# Minibinder variants against a transglutaminase domain-containing protein

The binder covers a largely basic surface on its target, a transglutaminase domain-containing protein. On one side, a helix presents a leucine among charged residues. Beside it, a long loop offers polar side chains and backbone groups, then leads into a helical stretch of lysine and arginines.

Target sequence: MIQTHRTPQQVQHFLDSLPYNWEKPKETLRSFRGVIATGTAHCLEAAITAAVILERRGYPPLLLSLESADKLDHVVYLFKHNGRWGTIARSREAGLHGRKPVFRTVRDLVLSYVEPYVDFTGRLTGYGVGNLYDLGNYDWRFSPRNVWKVEKYLLKMPHKTYHMSKRRYEQVLRRYKAFRGEDPAAPVNYYDSRPTWMGNPNIPSPPIPKKLFREIRSS

The starting design is a helical minibinder of 90 residues: MSLAEDLEEFMEFVERTGDVDEFESMLEETIAVLRKVPEKLSKRDLRRLQRRFRELAPVMLERIEDPEMRKRTEEYAREAERLFEEVLRR

Predicted structure:
């Protein structure tokens, strides 16, 4: 596994191939060992997996935490290649997947997620960068157990607050609702930032709750 | 990265892109910092940020076409300037 995935793009393609871990029947936070053994990953498990693989290629184990108004946060692996920032991510939504290393700053990269983060309940409200070296001797790489200290660390580390413009939020939300009214299962991939996305933009979207779908049809 | 460097980076983004929605977001962040944690900014940092803000804000306000947005953003810009002056007097 580590020997065959040498580049961030190769790691992103590998993670795209994994079934998503919906955490049924129980919440998990698997290390790289657990992800390989189960063949599934949720967003943070995927970020940890990318960190383990690419550490062998000289990348520090940086994670980017993206906070949402609905508290359904997203965590991605953060890397720098030839002076530019990119991400590797596994999500249920294509717009929250990885980014090619084309961004001058972490803020530039984070701003590429602002519009794709908007759905019926969510929008970006903050972000922070963690370094898993801060965990010292804690085995986040190969532990046979859930690595909950990683989650605790990410919750306690500093985050910057982000305030999305009300006008932009309302405009993006209207576009999202219109799109979902036409095709509730199609991946949302119409954003101007799409050329910077790394990974498969055609991963199907999760089903819309019936209440929200009726709201789309009636508005 | 220091808080001042982060705010300058945001100002640079807005200047480089001309994005009026991110200008409004930048104003909200600046106001929040000046209200809640002004002590994390030295007087030298505050003067530098204020100078850059004064250069940026008139250009960005002129780019706003929607009258309601322009009015709201002008109010934010006036509040940011008032807070810069208030904090620098302390």
């Amino acid at each position: 596994m580590i020997q065959t995935h040498r580049t961030p793009q190769q790691v992103q393609h590998f993670l795209d191939s994994l079934p998503y871990n919906w955490e049924k029947p129980k919440e998990t936070l698997r290390s790289f060992r657990g992800v390989i053994a189960t063949g599934t990953a949720h967003c943070l498990e995927a970020a940890i997996t990318a960190a383990v693989i690419l550490e062998r290629r000289g990348y520090p184990p940086l994670l980017l935490s993206l906070e949402s108004a609905d508290k359904l946060d997203h965590v991605v692996y953060l890397f720098k290649h030839n002076g530019r920032w990119g991400t590797i991510a596994r999500s249920r939504e294509a717009g929250l997947h990885g980014r090619k290393p084309v961004f001058r700053t972490v803020r530039d990269l984070v701003l590429s997620y602002v519009e794709p983060y908007v759905d019926f309940t969510g929008r970006l409200t903050g972000y922070g960068v963690g370094n898993l070296y801060d965990l010292g001797n804690y085995d986040w790489r190969f532990s046979p157990r859930n690595v909950w200290k990683v989650e605790k660390y990410l919750l306690k580390m500093p985050h910057k607050t982000y305030h999305m413009s009300k006008r932009r939020y309302e405009q993006v939300l209207r576009r999202y609702k219109a799109f979902r009214g036409e095709d509730p299962a199609a991946p949302v991939n119409y954003y101007d930032s799409r050329p910077t996305w790394m990974g498969n933009p055609n991963i199907p979207s999760p089903p819309i709750p019936k209440k929200l779908f009726r709201e789309i049809r009636s508005s | 990265m220091s808080l001042a460097e982060d705010l300058e980076e945001f100002m640079e983004f807005v200047e480089r892109t001309g994005d009026v929605d991110e200008f409004e977001s930048m104003l909200e962040e600046t106001i929040a910092v000046l209200r809640k944690v002004p002590e994390k900014l030295s007087k030298r940092d505050l003067r530098r940020l204020q100078r850059r803000f004064r250069e940026l804000a008139p250009v960005m306000l002129e780019r706003i076409e929607d009258p309601e947005m322009r009015k709201r953003t002008e109010e934010y810009a006036r509040e940011a300037e008032r807070l810069f002056e208030e904090v620098l007097r302390r």

At the start, binder helix 1 lies against target R107, D108, L111 and K160. Helix 2 follows the target from Y162 to R168, and helix 4 reaches target R167. All structures and binding outcomes here are computational predictions, and none has been measured. Mutations always refer to the binder, and each variant is compared with the reference, the best design up to that point.

## F10A

F10A is predicted to stabilize the complex and becomes the reference. In helix 1, F10 rests against target R107, which the alanine only grazes. Nearby, binder D6 loses its salt bridge to R107, and binder E9 trades contact with target T105 for a salt bridge to target K160. Removing the bulky ring may let the helix settle into a better position.

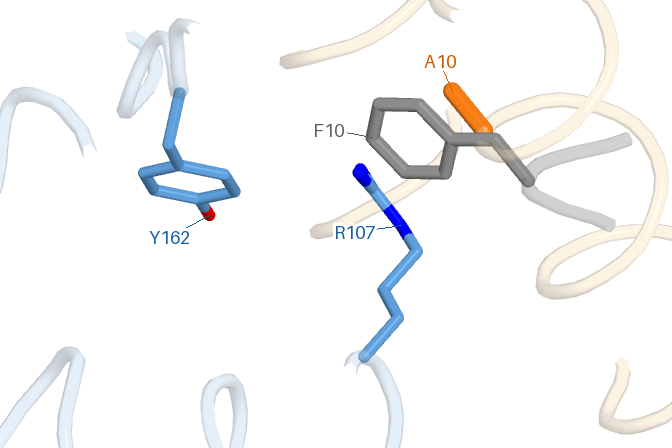
F10A beside target R107 and Y162, with the old side chain in gray, the new one in orange and target residues in blue. Each close-up shows one of several predicted models, with close polar atoms joined by dashes; the text counts only contacts that most of the models share.

## R16D+S25W

R16D+S25W is predicted to weaken binding greatly and is dropped. R16, in helix 1, forms a salt bridge with target D108, while S25, in helix 2, hydrogen-bonds to the backbone of target H163 and S165. The variant cannot be placed reliably on the target. Aspartate could repel D108 and tryptophan could crowd the loop, but their effects cannot be separated.

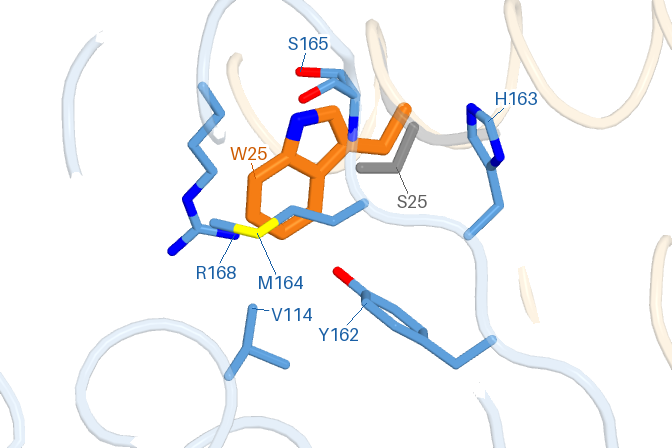
S25W laid onto the reference pose, among target Y162, H163, M164 and S165.

## F13Y+K71A

Together, F13Y+K71A are predicted to strengthen binding, and both carry forward. The helix 1 tyrosine lies against target D108 and L111, as the phenylalanine does, and its hydroxyl may suit the polar rim of this patch. Binder position 71, in helix 4, has no lasting target contact as either lysine or alanine. The contacts explain neither the gain nor which mutation supplies it.

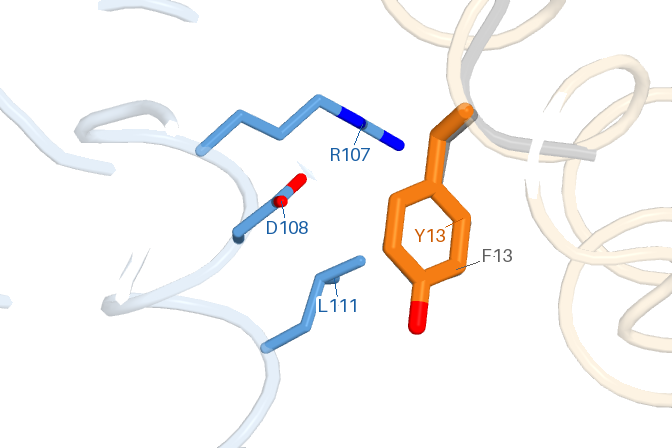
F13Y with target R107, D108 and L111.

## E29Q+Q50R+A57V

E29Q+Q50R+A57V is predicted to stabilize the complex, so all three mutations join the reference. In helix 2, Q29 keeps the glutamate's contact with target H163 and adds a hydrogen bond to target T161. Binder D6 also gains hydrogen bonds to T161, while binder E22 loses a salt bridge to target R107.

An amide can donate hydrogen bonds where a carboxylate only accepts them, which may suit this loop. Still, the helix 3 mutations at 50 and 57 could contribute indirectly, despite making no steady contact with the target.

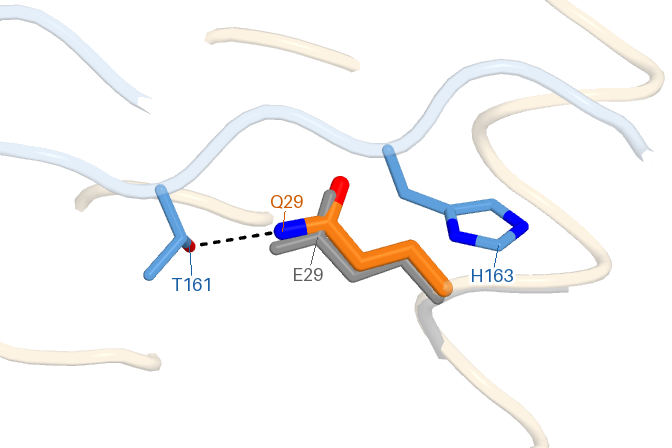
E29Q beside target T161 and H163.

## E9D+R16M

A large destabilization is predicted for E9D+R16M, and the reference stays. In helix 1, E9 hydrogen-bonds to target Y127 and pairs with target K160, while R16 pairs with target D108. No dependable bound arrangement emerges for the variant. The shorter aspartate may fall short of its partners, and neutral methionine cannot form a salt bridge, so either could be responsible.

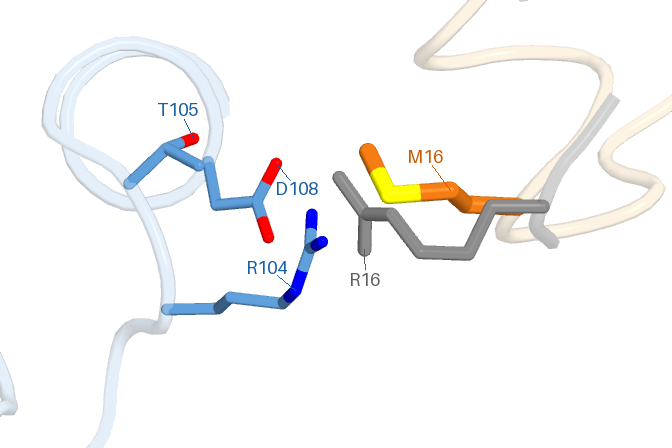
R16M laid onto the reference pose, near target R104, T105 and D108.

## D21M

D21M is predicted to weaken binding and is not kept. In helix 2, D21 forms a salt bridge with target R167 and lies against target R168, though it also sits near the like charge of target E115. Methionine retains only the R168 contact, and binder E24 loses its packing against target S165 and R167. The charge pair appears to be worth more than relief from E115.

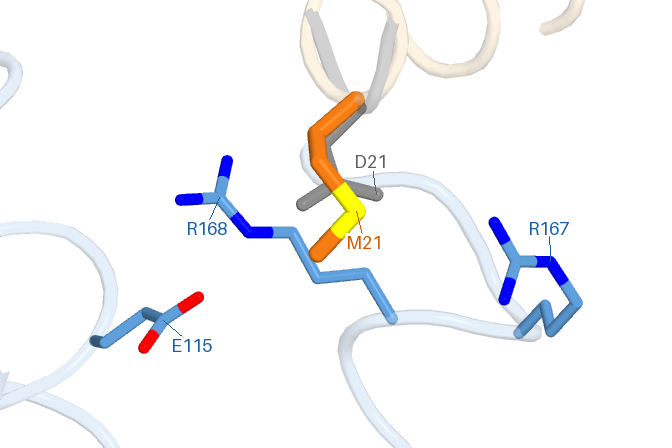
D21M among target E115, R167 and R168.

## E9Y

With E9Y, predicted binding weakens sharply, so the glutamate stays. The model finds no convincing placement for this variant. Tyrosine can hydrogen-bond, but it lacks the charge that pairs with target K160, and its ring may not fit where the glutamate reaches target Y127. Read alongside E9D+R16M, this suggests a need for negative charge and possibly for glutamate's length.

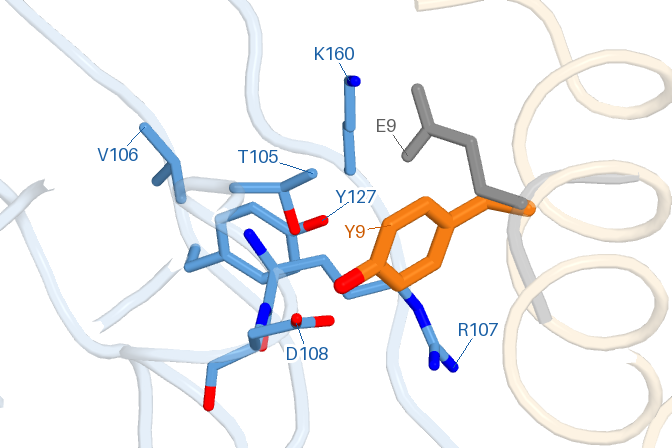
E9Y laid onto the reference pose, near target T105, R107, Y127 and K160.

## Y13K

Y13K is predicted to destabilize the complex severely and is set aside. The tyrosine covers target D108 and L111, whereas the lysine variant has no well-defined bound position. Although lysine might in principle pair with D108, it offers no flat face to L111. Phenylalanine and tyrosine both pack here, which points to the aromatic ring as the useful feature.

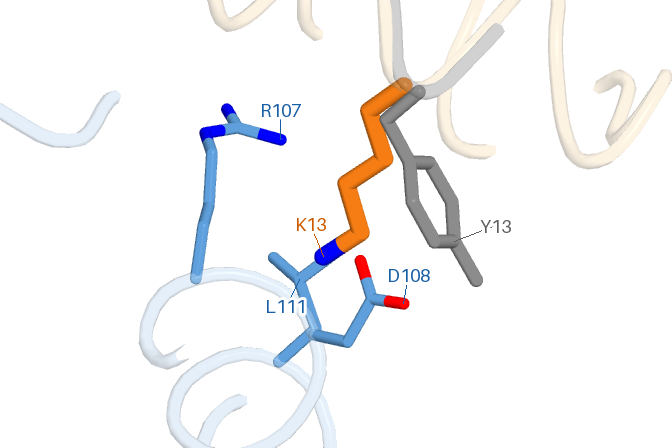
Y13K laid onto the reference pose, facing target R107, D108 and L111.

## E24L

Weaker binding is predicted for E24L, leaving the reference unchanged. In helix 2, E24 lies along target S165 and R167 and forms a salt bridge with the arginine. Leucine only brushes these residues, and binder D6 loses its hydrogen bond to the side chain of target T161. Binder M69 comes into contact with R167, but that apparently cannot make up for the missing acid.

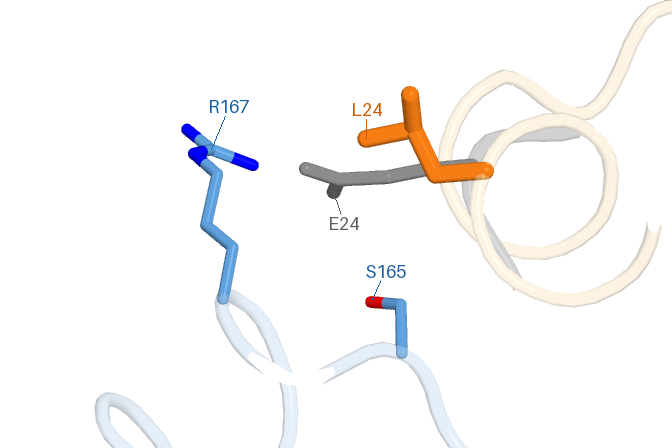
E24L beside target S165 and R167.

## D6P+S25N

D6P+S25N is predicted to weaken binding greatly, and neither mutation is kept. In helix 1, D6 rests against target K160 and hydrogen-bonds to the backbone and side chain of target T161. Proline scarcely reaches T161 and may distort the helix, and binder M1 also loses contact with K160.

Binder N25 exchanges serine's bond to the target H163 backbone for bonds to the side chains of target Y162 and S165, and lies against H163 and M164. These added contacts do not rescue the pair, and the effect of asparagine alone is unknown.

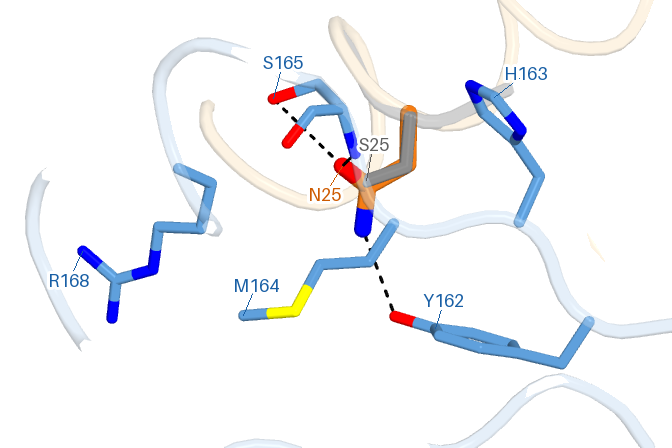
S25N among target Y162, H163, M164 and S165.

## R16K

R16K is predicted to destabilize the complex, so arginine remains. R16 lies against target R104, despite their like charges, and forms a salt bridge with target D108. Lysine holds neither contact, and binder Y13 shifts its packing from D108 to target R107. Positive charge alone seems insufficient, perhaps because the site needs arginine's longer reach and flat guanidinium group.

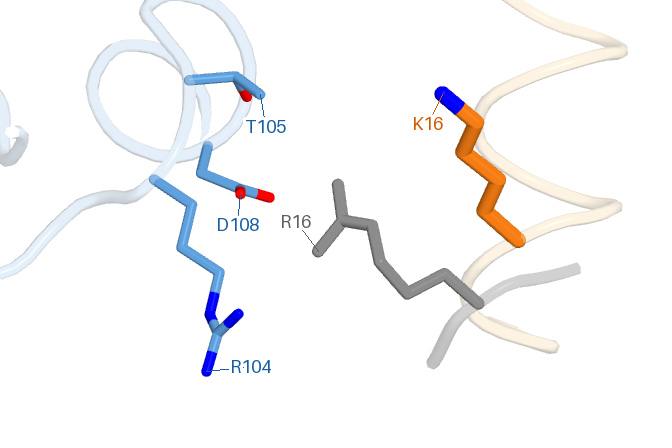
R16K with target R104, T105 and D108.

## S25E+Q29D

For S25E+Q29D, the prediction is much weaker binding, and the pair is discarded. In the reference, S25 bonds to the backbone of target H163 and S165, and Q29 bonds to target T161. The variant's position on the target is uncertain. Glutamate may be too long for serine's space, while aspartate shortens position 29 and removes its donor group. Extra acids do not necessarily help on a basic surface.

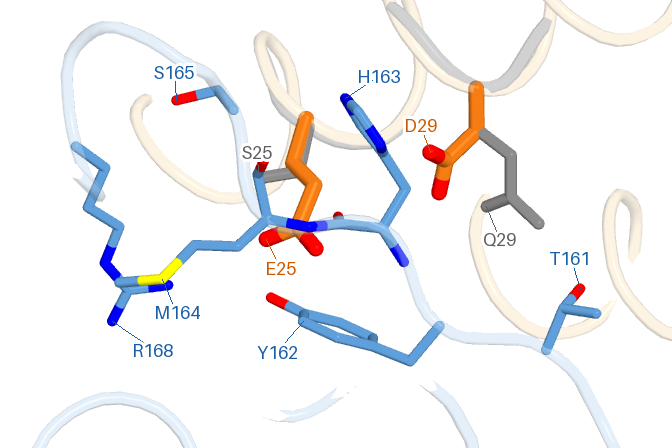
S25E+Q29D laid onto the reference pose, along target T161 to S165.

## D6L+E28Y+M69Y

D6L+E28Y+M69Y is predicted to destabilize the complex greatly and goes no further. No reliable bound structure is available to interpret. Leucine cannot reproduce the hydrogen bonds from D6 to target T161. Tyrosine at 28, in helix 2, may disrupt the glutamate's bonds to target H163 and the K166 backbone. In helix 4, M69 only skims target R167, though a ring there could add crowding. The loss cannot be assigned to any one mutation.

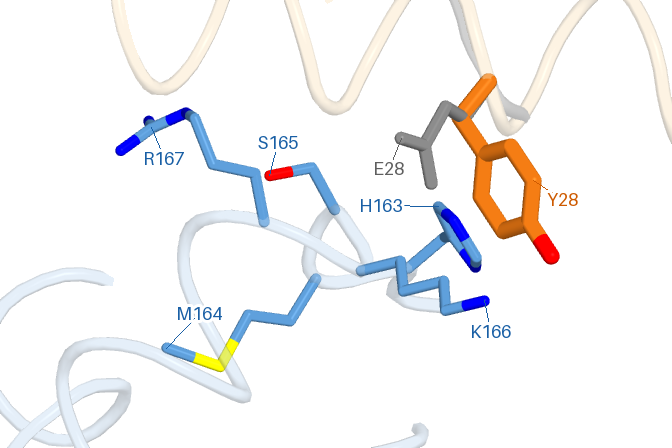
E28Y laid onto the reference pose, along target H163 to R167.

## E24T+S25M

Predicted binding weakens steeply with E24T+S25M, and the reference stands. The variant settles into no trustworthy arrangement. Threonine removes the charge that E24 offers target R167, and its branched side chain is less favorable in a helix. Methionine adds bulk and lacks the hydroxyl with which S25 bonds to the target backbone. Either could loosen helix 2 from the loop.

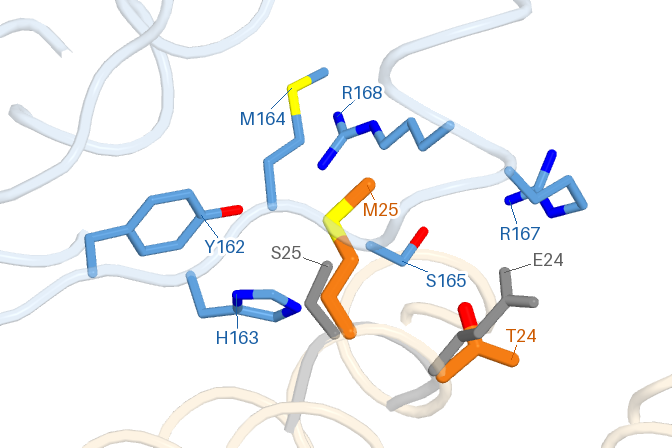
E24T+S25M laid onto the reference pose, near target H163, S165 and R167.

## D6K

D6K is predicted to weaken binding severely and is rejected. The aspartate accepts hydrogen bonds from target T161 while lying against target K160. Lysine cannot accept those bonds and would bring a positive charge close to K160. This reading is an inference from the reference, since the variant cannot be positioned with confidence.

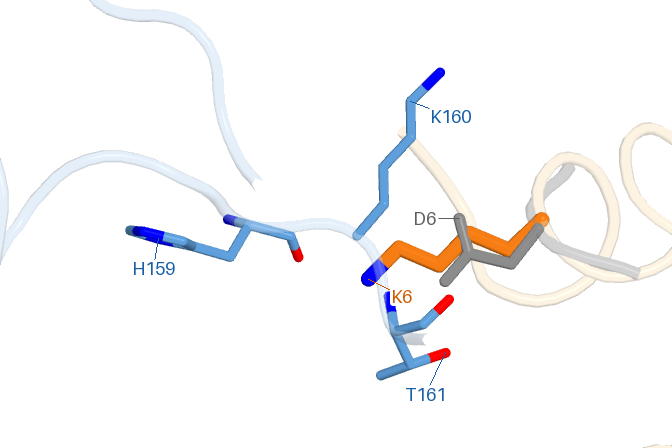
D6K laid onto the reference pose, beside target H159, K160 and T161.

## R16K+R72N

R16K+R72N brings a large predicted destabilization, so both arginines stay. Lysine again gives up the contacts of R16 with target R104 and D108. In helix 4, R72 lies against target R167 despite the like charge, whereas asparagine makes no lasting contact. A new hydrogen bond from binder Y13 to D108 does not compensate. The loss exceeds that of R16K alone, suggesting that R72N carries its own cost in this background.

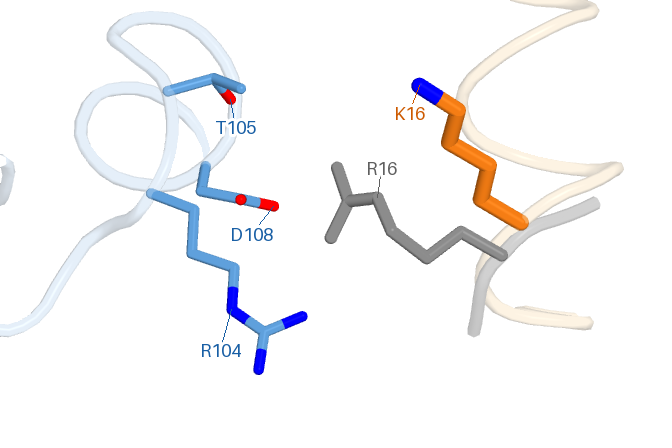
R16K near target R104, T105 and D108.

## E24N

E24N is predicted to weaken binding greatly and is not adopted. Asparagine is shorter than glutamate and uncharged, so it cannot keep the salt bridge to target R167, and the variant has no clear bound position. Together with E24L, this supports a long acidic side chain here. The contacts do not show why asparagine fares worse than leucine, though its lower helix propensity may contribute.

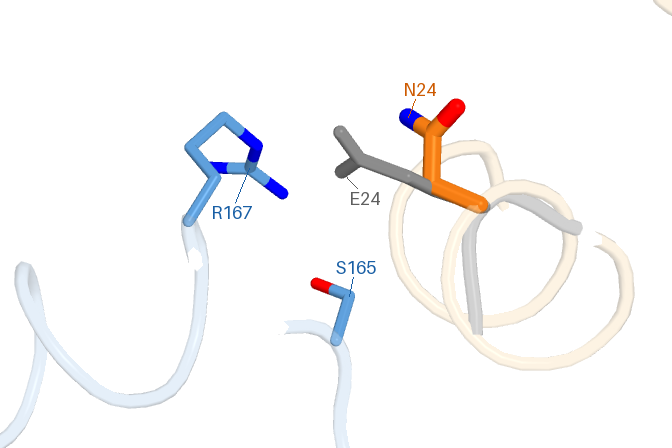
E24N laid onto the reference pose, beside target S165 and R167.

## M1E+R16Y+R72K

M1E+R16Y+R72K is predicted to destabilize the complex and is left out. At the binder's N-terminus, M1 rests on target P158, H159 and K160, contacts that glutamate loses. Lysine at 72 likewise loses target R167. Binder Y16 lies against target R104 and hydrogen-bonds to it, but cannot keep the salt bridge to target D108. All three mutations give something up, and their shares of the cost are unresolved.

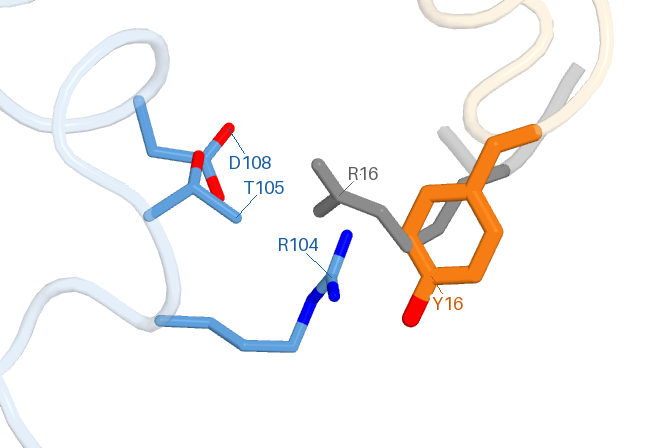
R16Y with target R104, T105 and D108.

## F10A+F13Y+E29Q+Q50R+A57V+K71A

The best design in the series carries F10A+F13Y+E29Q+Q50R+A57V+K71A. Together these mutations are predicted to strengthen binding greatly over the start, and the interface is modelled with confidence.

Final sequence: MSLAEDLEEAMEYVERTGDVDEFESMLEQTIAVLRKVPEKLSKRDLRRLRRRFRELVPVMLERIEDPEMRARTEEYAREAERLFEEVLRR

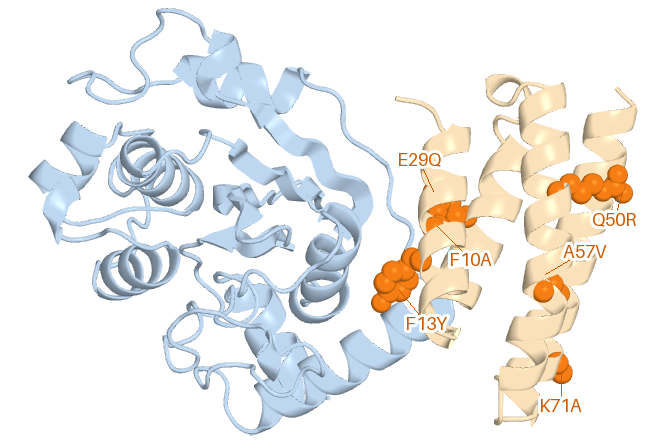
The whole final complex, with the target in pale blue, the binder in pale orange and side chains that differ from the start as orange spheres.

## What the target favors

Along binder helix 1, the predictions favor aspartate at 6 for target T161 and glutamate at 9 for target Y127 and K160. They also favor a small residue at 10, an aromatic ring at 13 over target L111, and arginine at 16 reaching target D108.

Along helix 2, they favor acids at 21 and 24 beside target R167. Serine at 25, glutamate at 28 and glutamine at 29 hydrogen-bond along the target from T161 to K166, though the evidence for each comes from combined mutations. The same caution applies to the packing of binder M1 and R72. Binder E12 pairs with target R104, and binder E22 contacts target L111, Y162 and R168, but neither is tested by mutation.

The predictions argue against neutralizing or reversing the acids at binder positions 6, 9, 21 and 24, and against lysine in place of the ring at 13 or the arginine at 16. Enlarging position 25 also looks risky, since every variant that does so is predicted to bind far more weakly, although each carries a second mutation.